# Designing a minibinder for SdhE

The target is the FAD assembly factor SdhE from Paracoccaceae.

Target sequence: MDSVFATGVAAAAPEASDRLKRLRLRCWRRGTREMDLILGPYADGPLGELDPDALDEFERLIEAEDQDLYRWVSAQAAPPPDLAPAVLRIRAHLGVG

Starting binder: QSEEEEKKRASMEFLIPVAYKQFAKPGDTEDEKLDKIIEQFGDRFPDPEDLEEFREMAKEFIKENQ

The predicted pose of the binder on its target:
């Protein structure tokens, strides 16, 4: 009889929380020291404070190949314009400008 | 003056603040801060002249950012 109430407590956990956990894992497991140290601390700090549009931008950014991402965050190449804001936020967190 | 040398210098300029922000502590001496930066990324510059350039750039960064 009381089993009917179990489904009521399955209200969706915040989807953003699960998304952030997956993004954090992707950031820390890039496979090189440089990329782990560029993305990991960002994922542990500012990432959780981004608004939804900025979070979408970041998720698109980290789908890029690491060589490109490194060149953008280190200012060795210009990022695509639609990813530039995400790159600038990472650079600001790193203290490089 | 090659593109590779410019990329190498750009990496030095980028990696120094990255290591400093994450590993240098307020109570560290300048030498301790330098050692931490070299520990993280010195092996990216296996040529002794490049490593010395990296070390000198890191020293100047530490001085300017304390």
């Amino acid at each position: 009889m009381d089993s009917v109430f179990a489904t009521g407590v399955a209200a969706a956990a915040p989807e953003a929380s699960d998304r952030l956990k997956r993004l954090r894992l992707r950031c820390w497991r890039r496979g090189t020291r440089e990329m782990d140290l560029i993305l990991g601390p960002y994922a542990d700090g500012p990432l959780g404070e981004l608004d939804p549009d900025a979070l979408d931008e970041f998720e698109r950014l980290i789908e890029a190949e690491d060589q490109d991402l490194y060149r953008w965050v280190s200012a060795q190449a210009a990022p695509p314009p639609d990813l530039a804001p995400a790159v600038l936020r990472i650079r600001a967190h790193l203290g490089v400008g | 003056q090659s593109e590779e040398e410019e990329k190498k210098r750009a990496s030095m300029e980028f990696l120094i603040p990255v290591a400093y922000k994450q590993f240098a502590k307020p109570g560290d001496t300048e030498d301790e801060k330098l050692d931490k930066i070299i520990e993280q990324f010195g092996d990216r510059f296996p040529d002794p002249e490049d490593l010395e350039e990296f070390r000198e750039m890191a020293k100047e960064f530490i001085k300017e950012n304390q």

Every structure and change in binding described here is a computer prediction, not a measurement.

## 1. What does Gln22 to Asn do to binding?

It enhances predicted binding. From the binder's first helix, both amides touch the target's Leu37 and hydrogen-bond to its backbone. With the shorter Asn, the binder's Val18 also reaches Leu37 while its Phe41 loses that contact, and its Lys7 gains a backbone hydrogen bond to the target's Gln76. The helix may simply sit better. This mutant becomes the template, the design on which further substitutions are made.

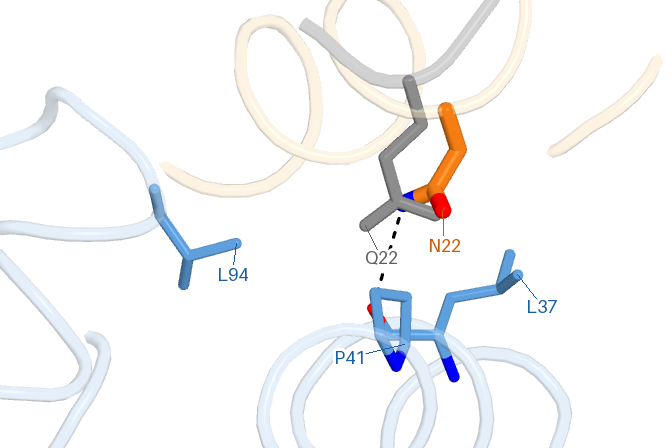
Gln22 to Asn near the target's Leu37, Pro41 and Leu94, with the old side chain gray, the new one orange and target residues blue. Only one of the repeated predictions is pictured each time, with dashes for its possible hydrogen bonds; the discussion ignores those that don't recur across predictions.

## 2. Does Leu15 to Gln gain or lose affinity against the template?

It loses a great deal of predicted affinity. Leu15, in the first helix, rests against the target's Tyr70, whereas Gln only grazes Tyr70 and Glu34. A polar amide is probably a poor replacement for a hydrocarbon beside that ring.

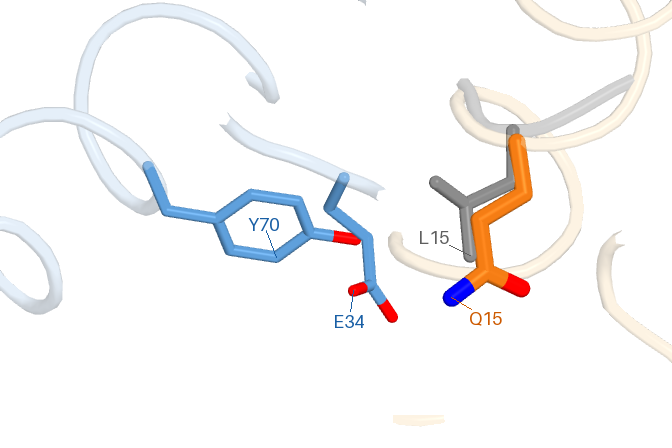
Leu15 to Gln, with the target's Glu34 and Tyr70.

## 3. How does the Phe41 to Lys mutant fare?

Its computed affinity falls sharply. Phe41, in the binder's second helix, lies against the target's Arg33 and Glu34. The mutant cannot be placed reliably, so its contacts are unknown, but a flexible, charged chain may lack the broad surface this site needs.

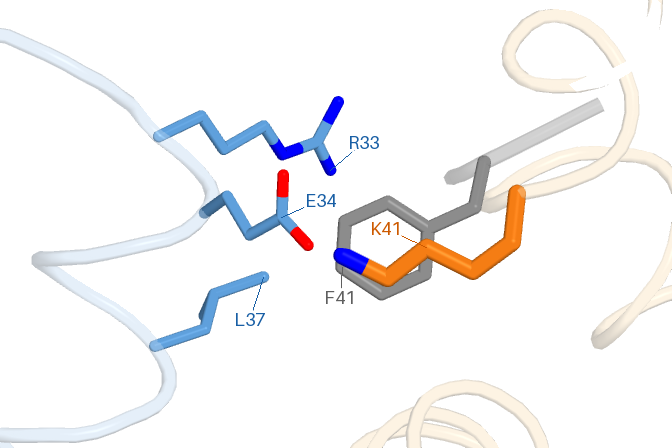
Phe41 to Lys, with the target's Arg33, Glu34 and Leu37.

## 4. How would binding shift with Pro17 to Ile?

It is predicted to weaken. Both side chains contact the target's Val96, but earlier in the first helix, Lys7, Ala10 and Ser11 lose contacts with the target's Gln76. Replacing proline can ease helix formation, yet Ile seems to shift this helix without adding a new partner of its own.

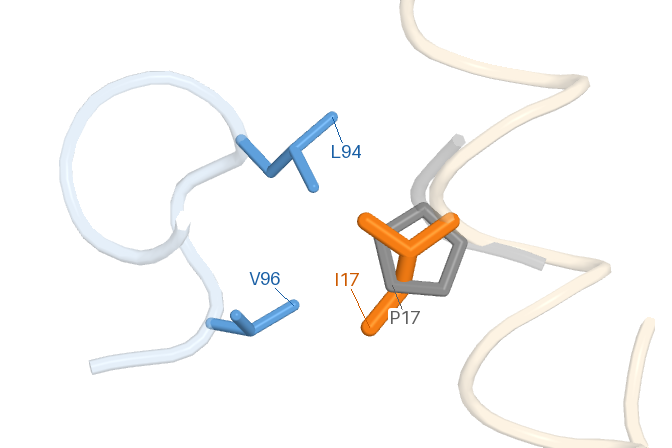
Pro17 to Ile, with the target's Leu94 and Val96.

## 5. Is Arg44 to Ala likely to help or hurt?

It likely hurts the modelled interaction. Arg44 reaches from the second helix to lie against the target's Glu34 and form a salt bridge with it. Ala is uncharged and hardly reaches Glu34, so the missing charge pair is a plausible cause.

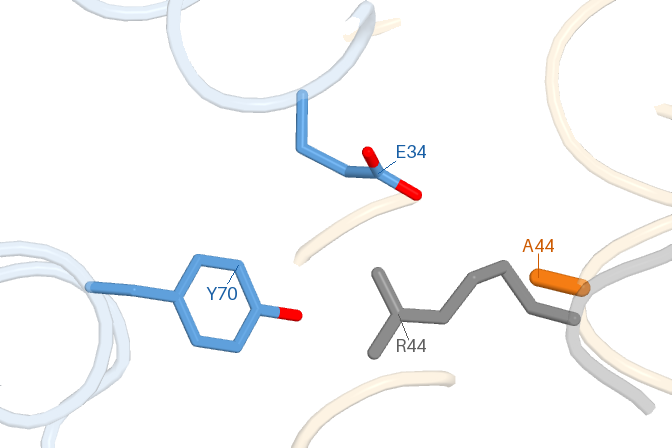
Arg44 to Ala, with the target's Glu34 and Tyr70.

## 6. What effect does Lys7 to Gln have?

It leaves predicted binding about the same. Lys7, early in the first helix, touches the target's Gln76 and makes a backbone hydrogen bond with it, while Gln only brushes past. That contact appears dispensable on its own. The template keeps Lys.

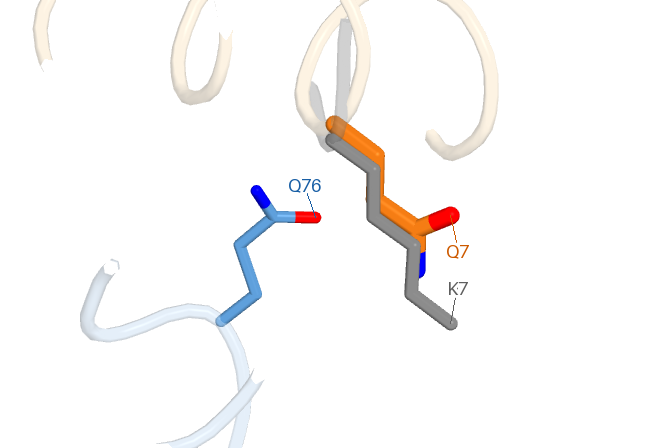
Lys7 to Gln, with the target's Gln76.

## 7. How does Ala10 to Gly compare with the template?

It loses affinity in the prediction. The methyl group of Ala10, in the first helix, sits against the target's Gln76. Gly scarcely touches it, and the binder's Lys7 lets go of Gln76 too. Glycine also tends to destabilize helices, which may add to the cost.

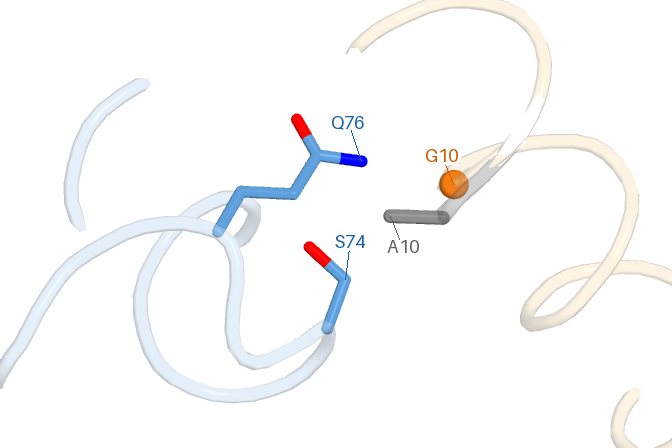
Ala10 to Gly, with the target's Ser74 and Gln76.

## 8. Does the Ser11 to Thr mutant gain or lose affinity?

It is predicted to lose heavily. Ser11, in the first helix, hydrogen-bonds to the target's Tyr70 and Gln76. Thr keeps a hydroxyl but makes neither bond, and the binder's Lys7 and Leu15 lose their respective contacts with Gln76 and Tyr70. The extra methyl group probably spoils a close fit.

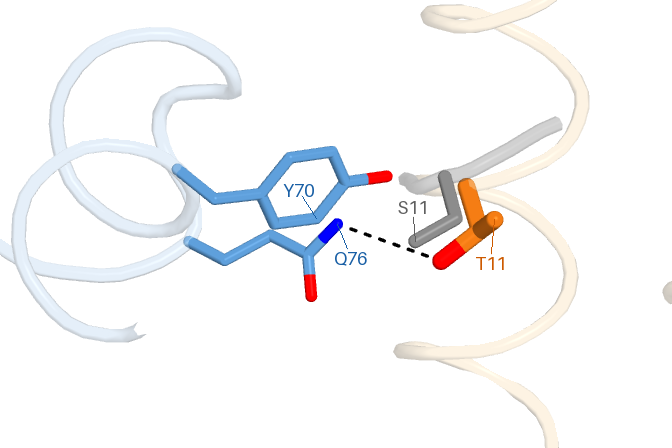
Ser11 to Thr, with the target's Tyr70 and Gln76.

## 9. What would happen to binding with Phe41 to Gln?

It is expected to weaken greatly. As with Lys, removing this second-helix ring from the target's Arg33 and Glu34 leaves no trustworthy model of the complex. Gln is neutral, so the shared problem is more likely the missing hydrophobic ring than an added charge.

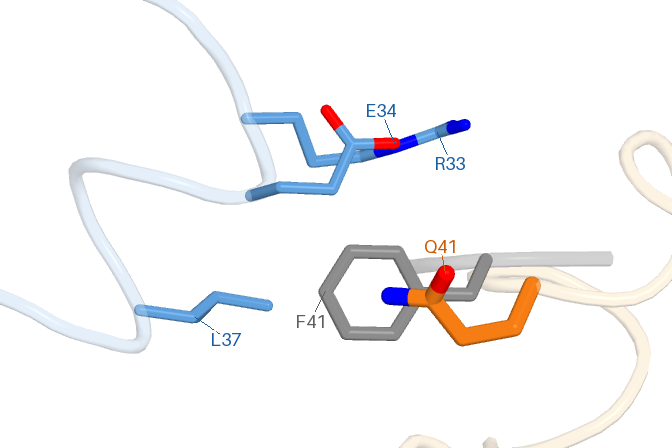
Phe41 to Gln, with the target's Arg33, Glu34 and Leu37.

## 10. Will Asn22 to Ile help or hurt the interaction?

The prediction is that it hurts. Ile contacts the target's Leu37 and Pro41, but its side chain cannot hydrogen-bond to the Leu37 backbone as Asn does. Along the same helix, Val18 also loses Leu37. Hydrophobic contact apparently does not make up for that bond.

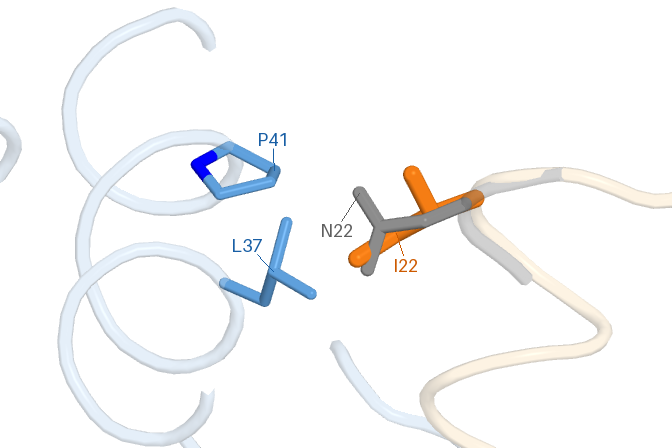
Asn22 to Ile, with the target's Leu37 and Pro41.

## 11. What does Ser11 to His do to binding?

It impairs modelled binding. His lies against the target's Tyr70 and retains a hydrogen bond to it, but the bond Ser makes to the target's Gln76 is gone. Holding on to Tyr70 may be why this substitution costs less than Thr despite being larger.

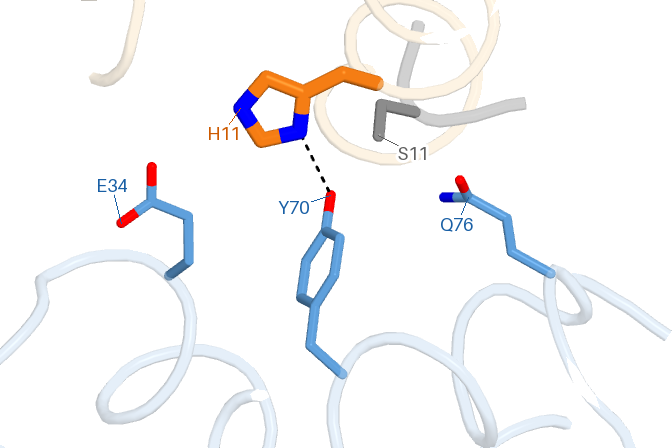
Ser11 to His, with the target's Glu34, Tyr70 and Gln76.

## 12. Does Phe14 to Leu gain or lose affinity against the template?

It gains predicted affinity. Phe14, midway along the first helix, meets a largely hydrophobic patch formed by the target's Ile38, Tyr70, Val73, Ser74, Leu94 and Val96. Leu gives up Leu94 and Val96 but keeps the rest, and the binder's Val18 now reaches Ile38. The smaller side chain may let the helix settle more comfortably. This mutant, carrying Asn22 and Leu14, becomes the template.

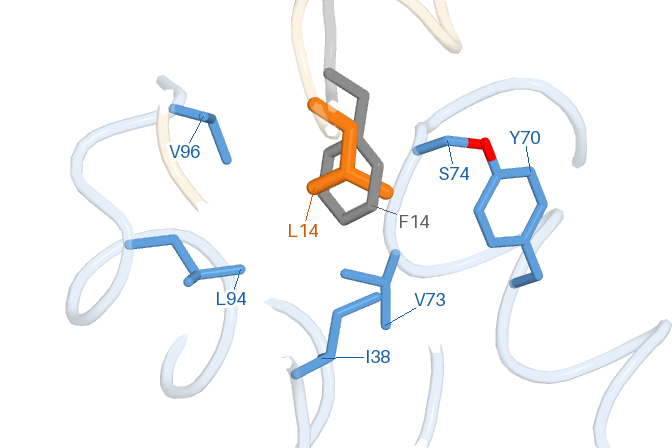
Phe14 to Leu, with the target's Ile38, Tyr70, Val73, Ser74, Leu94 and Val96.

## 13. How does the Glu13 to Gln mutant fare?

Its computed affinity is essentially unchanged. Either side chain at this first-helix position only skims the target's Val96, so the charge probably matters little to the interface. The template keeps Glu.

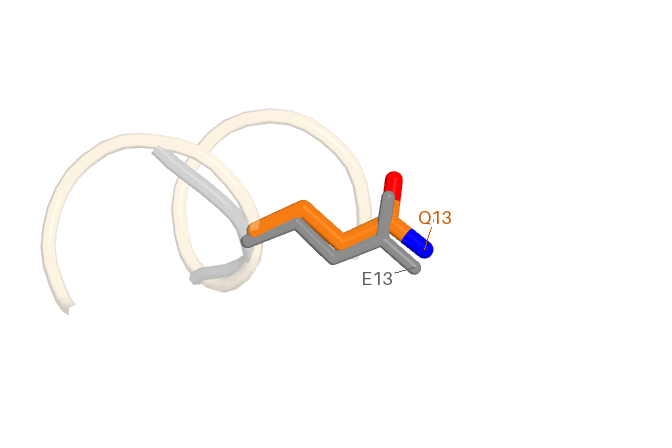
Glu13 to Gln, with no target residue near enough to draw.

## 14. How would binding shift with Phe23 to His?

It is predicted to stay about level. Phe23, in the first helix, leans on the target's Leu37, which His hardly touches. In the second helix, however, Gln40 picks up Leu37 and Asp43 forms a salt bridge with the target's Arg33, possibly offsetting the loss. Phe stays in the template.

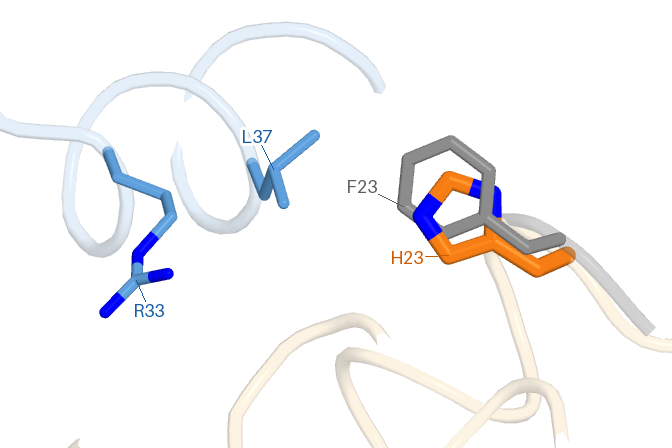
Phe23 to His, with the target's Arg33 and Leu37.

## 15. Is Ser11 to Trp likely to help or hurt?

It hurts the predicted interaction badly. Trp presses against the target's Glu34 and Tyr70 but makes neither of Ser's hydrogen bonds to Tyr70 and Gln76. Together with Thr and His, it suggests that those bonds matter more here than added bulk.

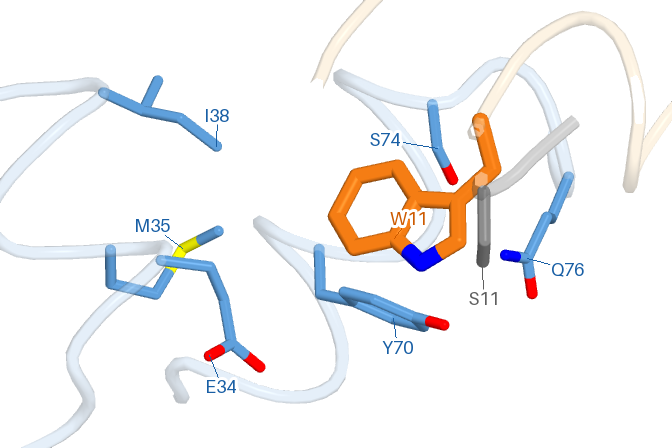
Ser11 to Trp, with the target's Glu34, Tyr70, Gln76 and neighboring residues.

## 16. What effect does Asn22 to Asp have?

It reduces predicted binding. Asp is nearly the same shape as Asn, yet it loses the hydrogen bond to the target's Leu37 backbone and only grazes Leu37 and Pro41. A carboxylate cannot donate a hydrogen bond as an amide can, which points to a need for a donor here. The binder's Lys21 also loses contact with the target's Leu94.

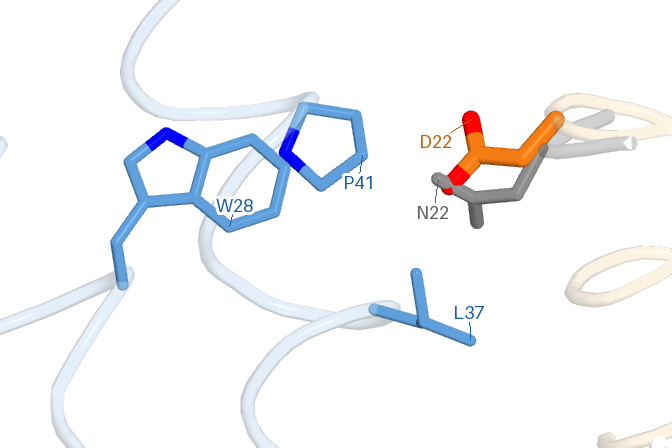
Asn22 to Asp, with the target's Trp28, Leu37 and Pro41.

## 17. How does Leu15 to Thr compare with the template?

It loses much of its modelled affinity. In this template, Leu15 contacts both Glu34 and Tyr70 of the target. The shorter Thr makes only glancing contact with Tyr70, and the binder's Lys7 and Ser11 lose their hydrogen bonds to the target's Gln76. As with Gln, a more polar side chain seems unable to fill Leu's place.

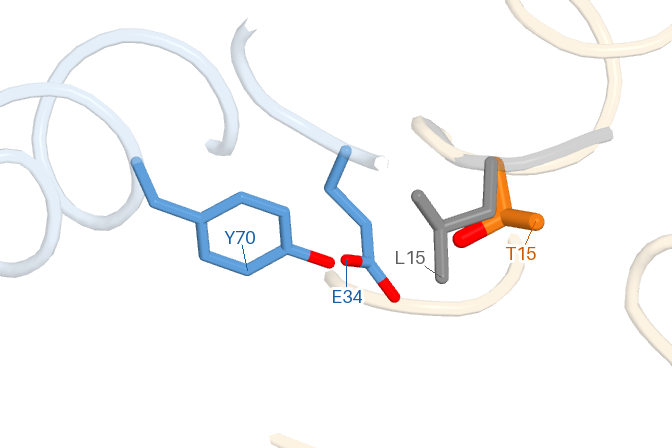
Leu15 to Thr, with the target's Glu34 and Tyr70.

## 18. Does the Pro17 to His mutant gain or lose affinity?

It gains affinity in the prediction. His keeps Pro's contact with the target's Val96, and also touches Gly95 and hydrogen-bonds to its backbone. Ile offers no such bond, so the gain probably comes from this polar contact with the loop more than from removing proline. The binder's Asp43 also gains a salt bridge with the target's Arg33. The substitution is kept.

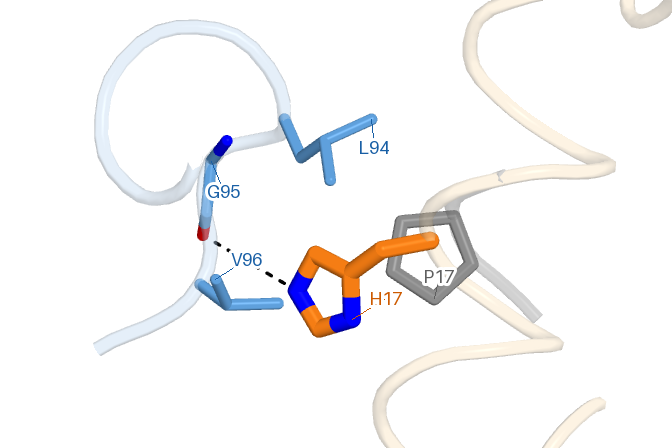
Pro17 to His, with the target's Leu94, Gly95 and Val96.

## What does SdhE want from a binder?

The best design combines Gln22 to Asn, Phe14 to Leu and Pro17 to His. It is predicted to bind far better than the starting binder, with a confidently modelled interface.

Final binder: QSEEEEKKRASMELLIHVAYKNFAKPGDTEDEKLDKIIEQFGDRFPDPEDLEEFREMAKEFIKENQ

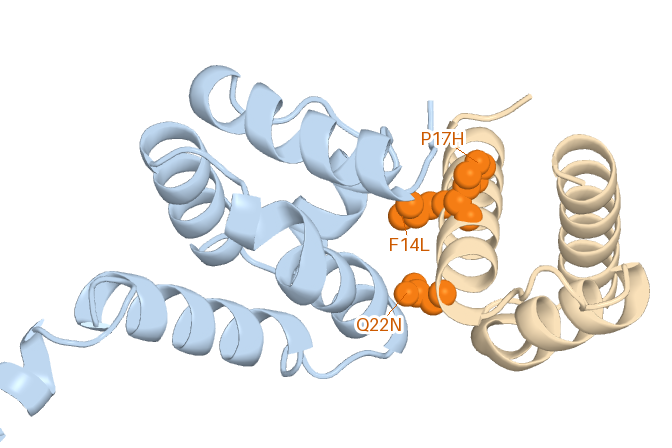
The final complex, with the target pale blue, the binder pale orange and side chains that differ from the start as orange spheres.

On the binder's first helix, the predictions favor hydrophobic side chains of moderate size flanked by well-placed hydrogen bonds. Leu14 sits against the target's Tyr70, Val73 and Ser74, and Leu15 against its Glu34. Ser11 is preferred for bonding to the target's Tyr70 and Gln76, with Ala over Gly at position 10. His17 and Asn22 bond to the target's backbone at Gly95 and Leu37, respectively.

On the second helix, the predictions favor the ring of Phe41 against the target's Arg33 and Glu34, and the positive charge of Arg44 paired with Glu34. Binder positions 7, 13 and 23 tolerate the substitutions tried.

The largest predicted losses come from polar replacements for Leu15 or Phe41, and from Thr or Trp at position 11. The predictions also argue against His at 11, Ile at 17, Ala at 44, and side chains at 22 that cannot donate a hydrogen bond.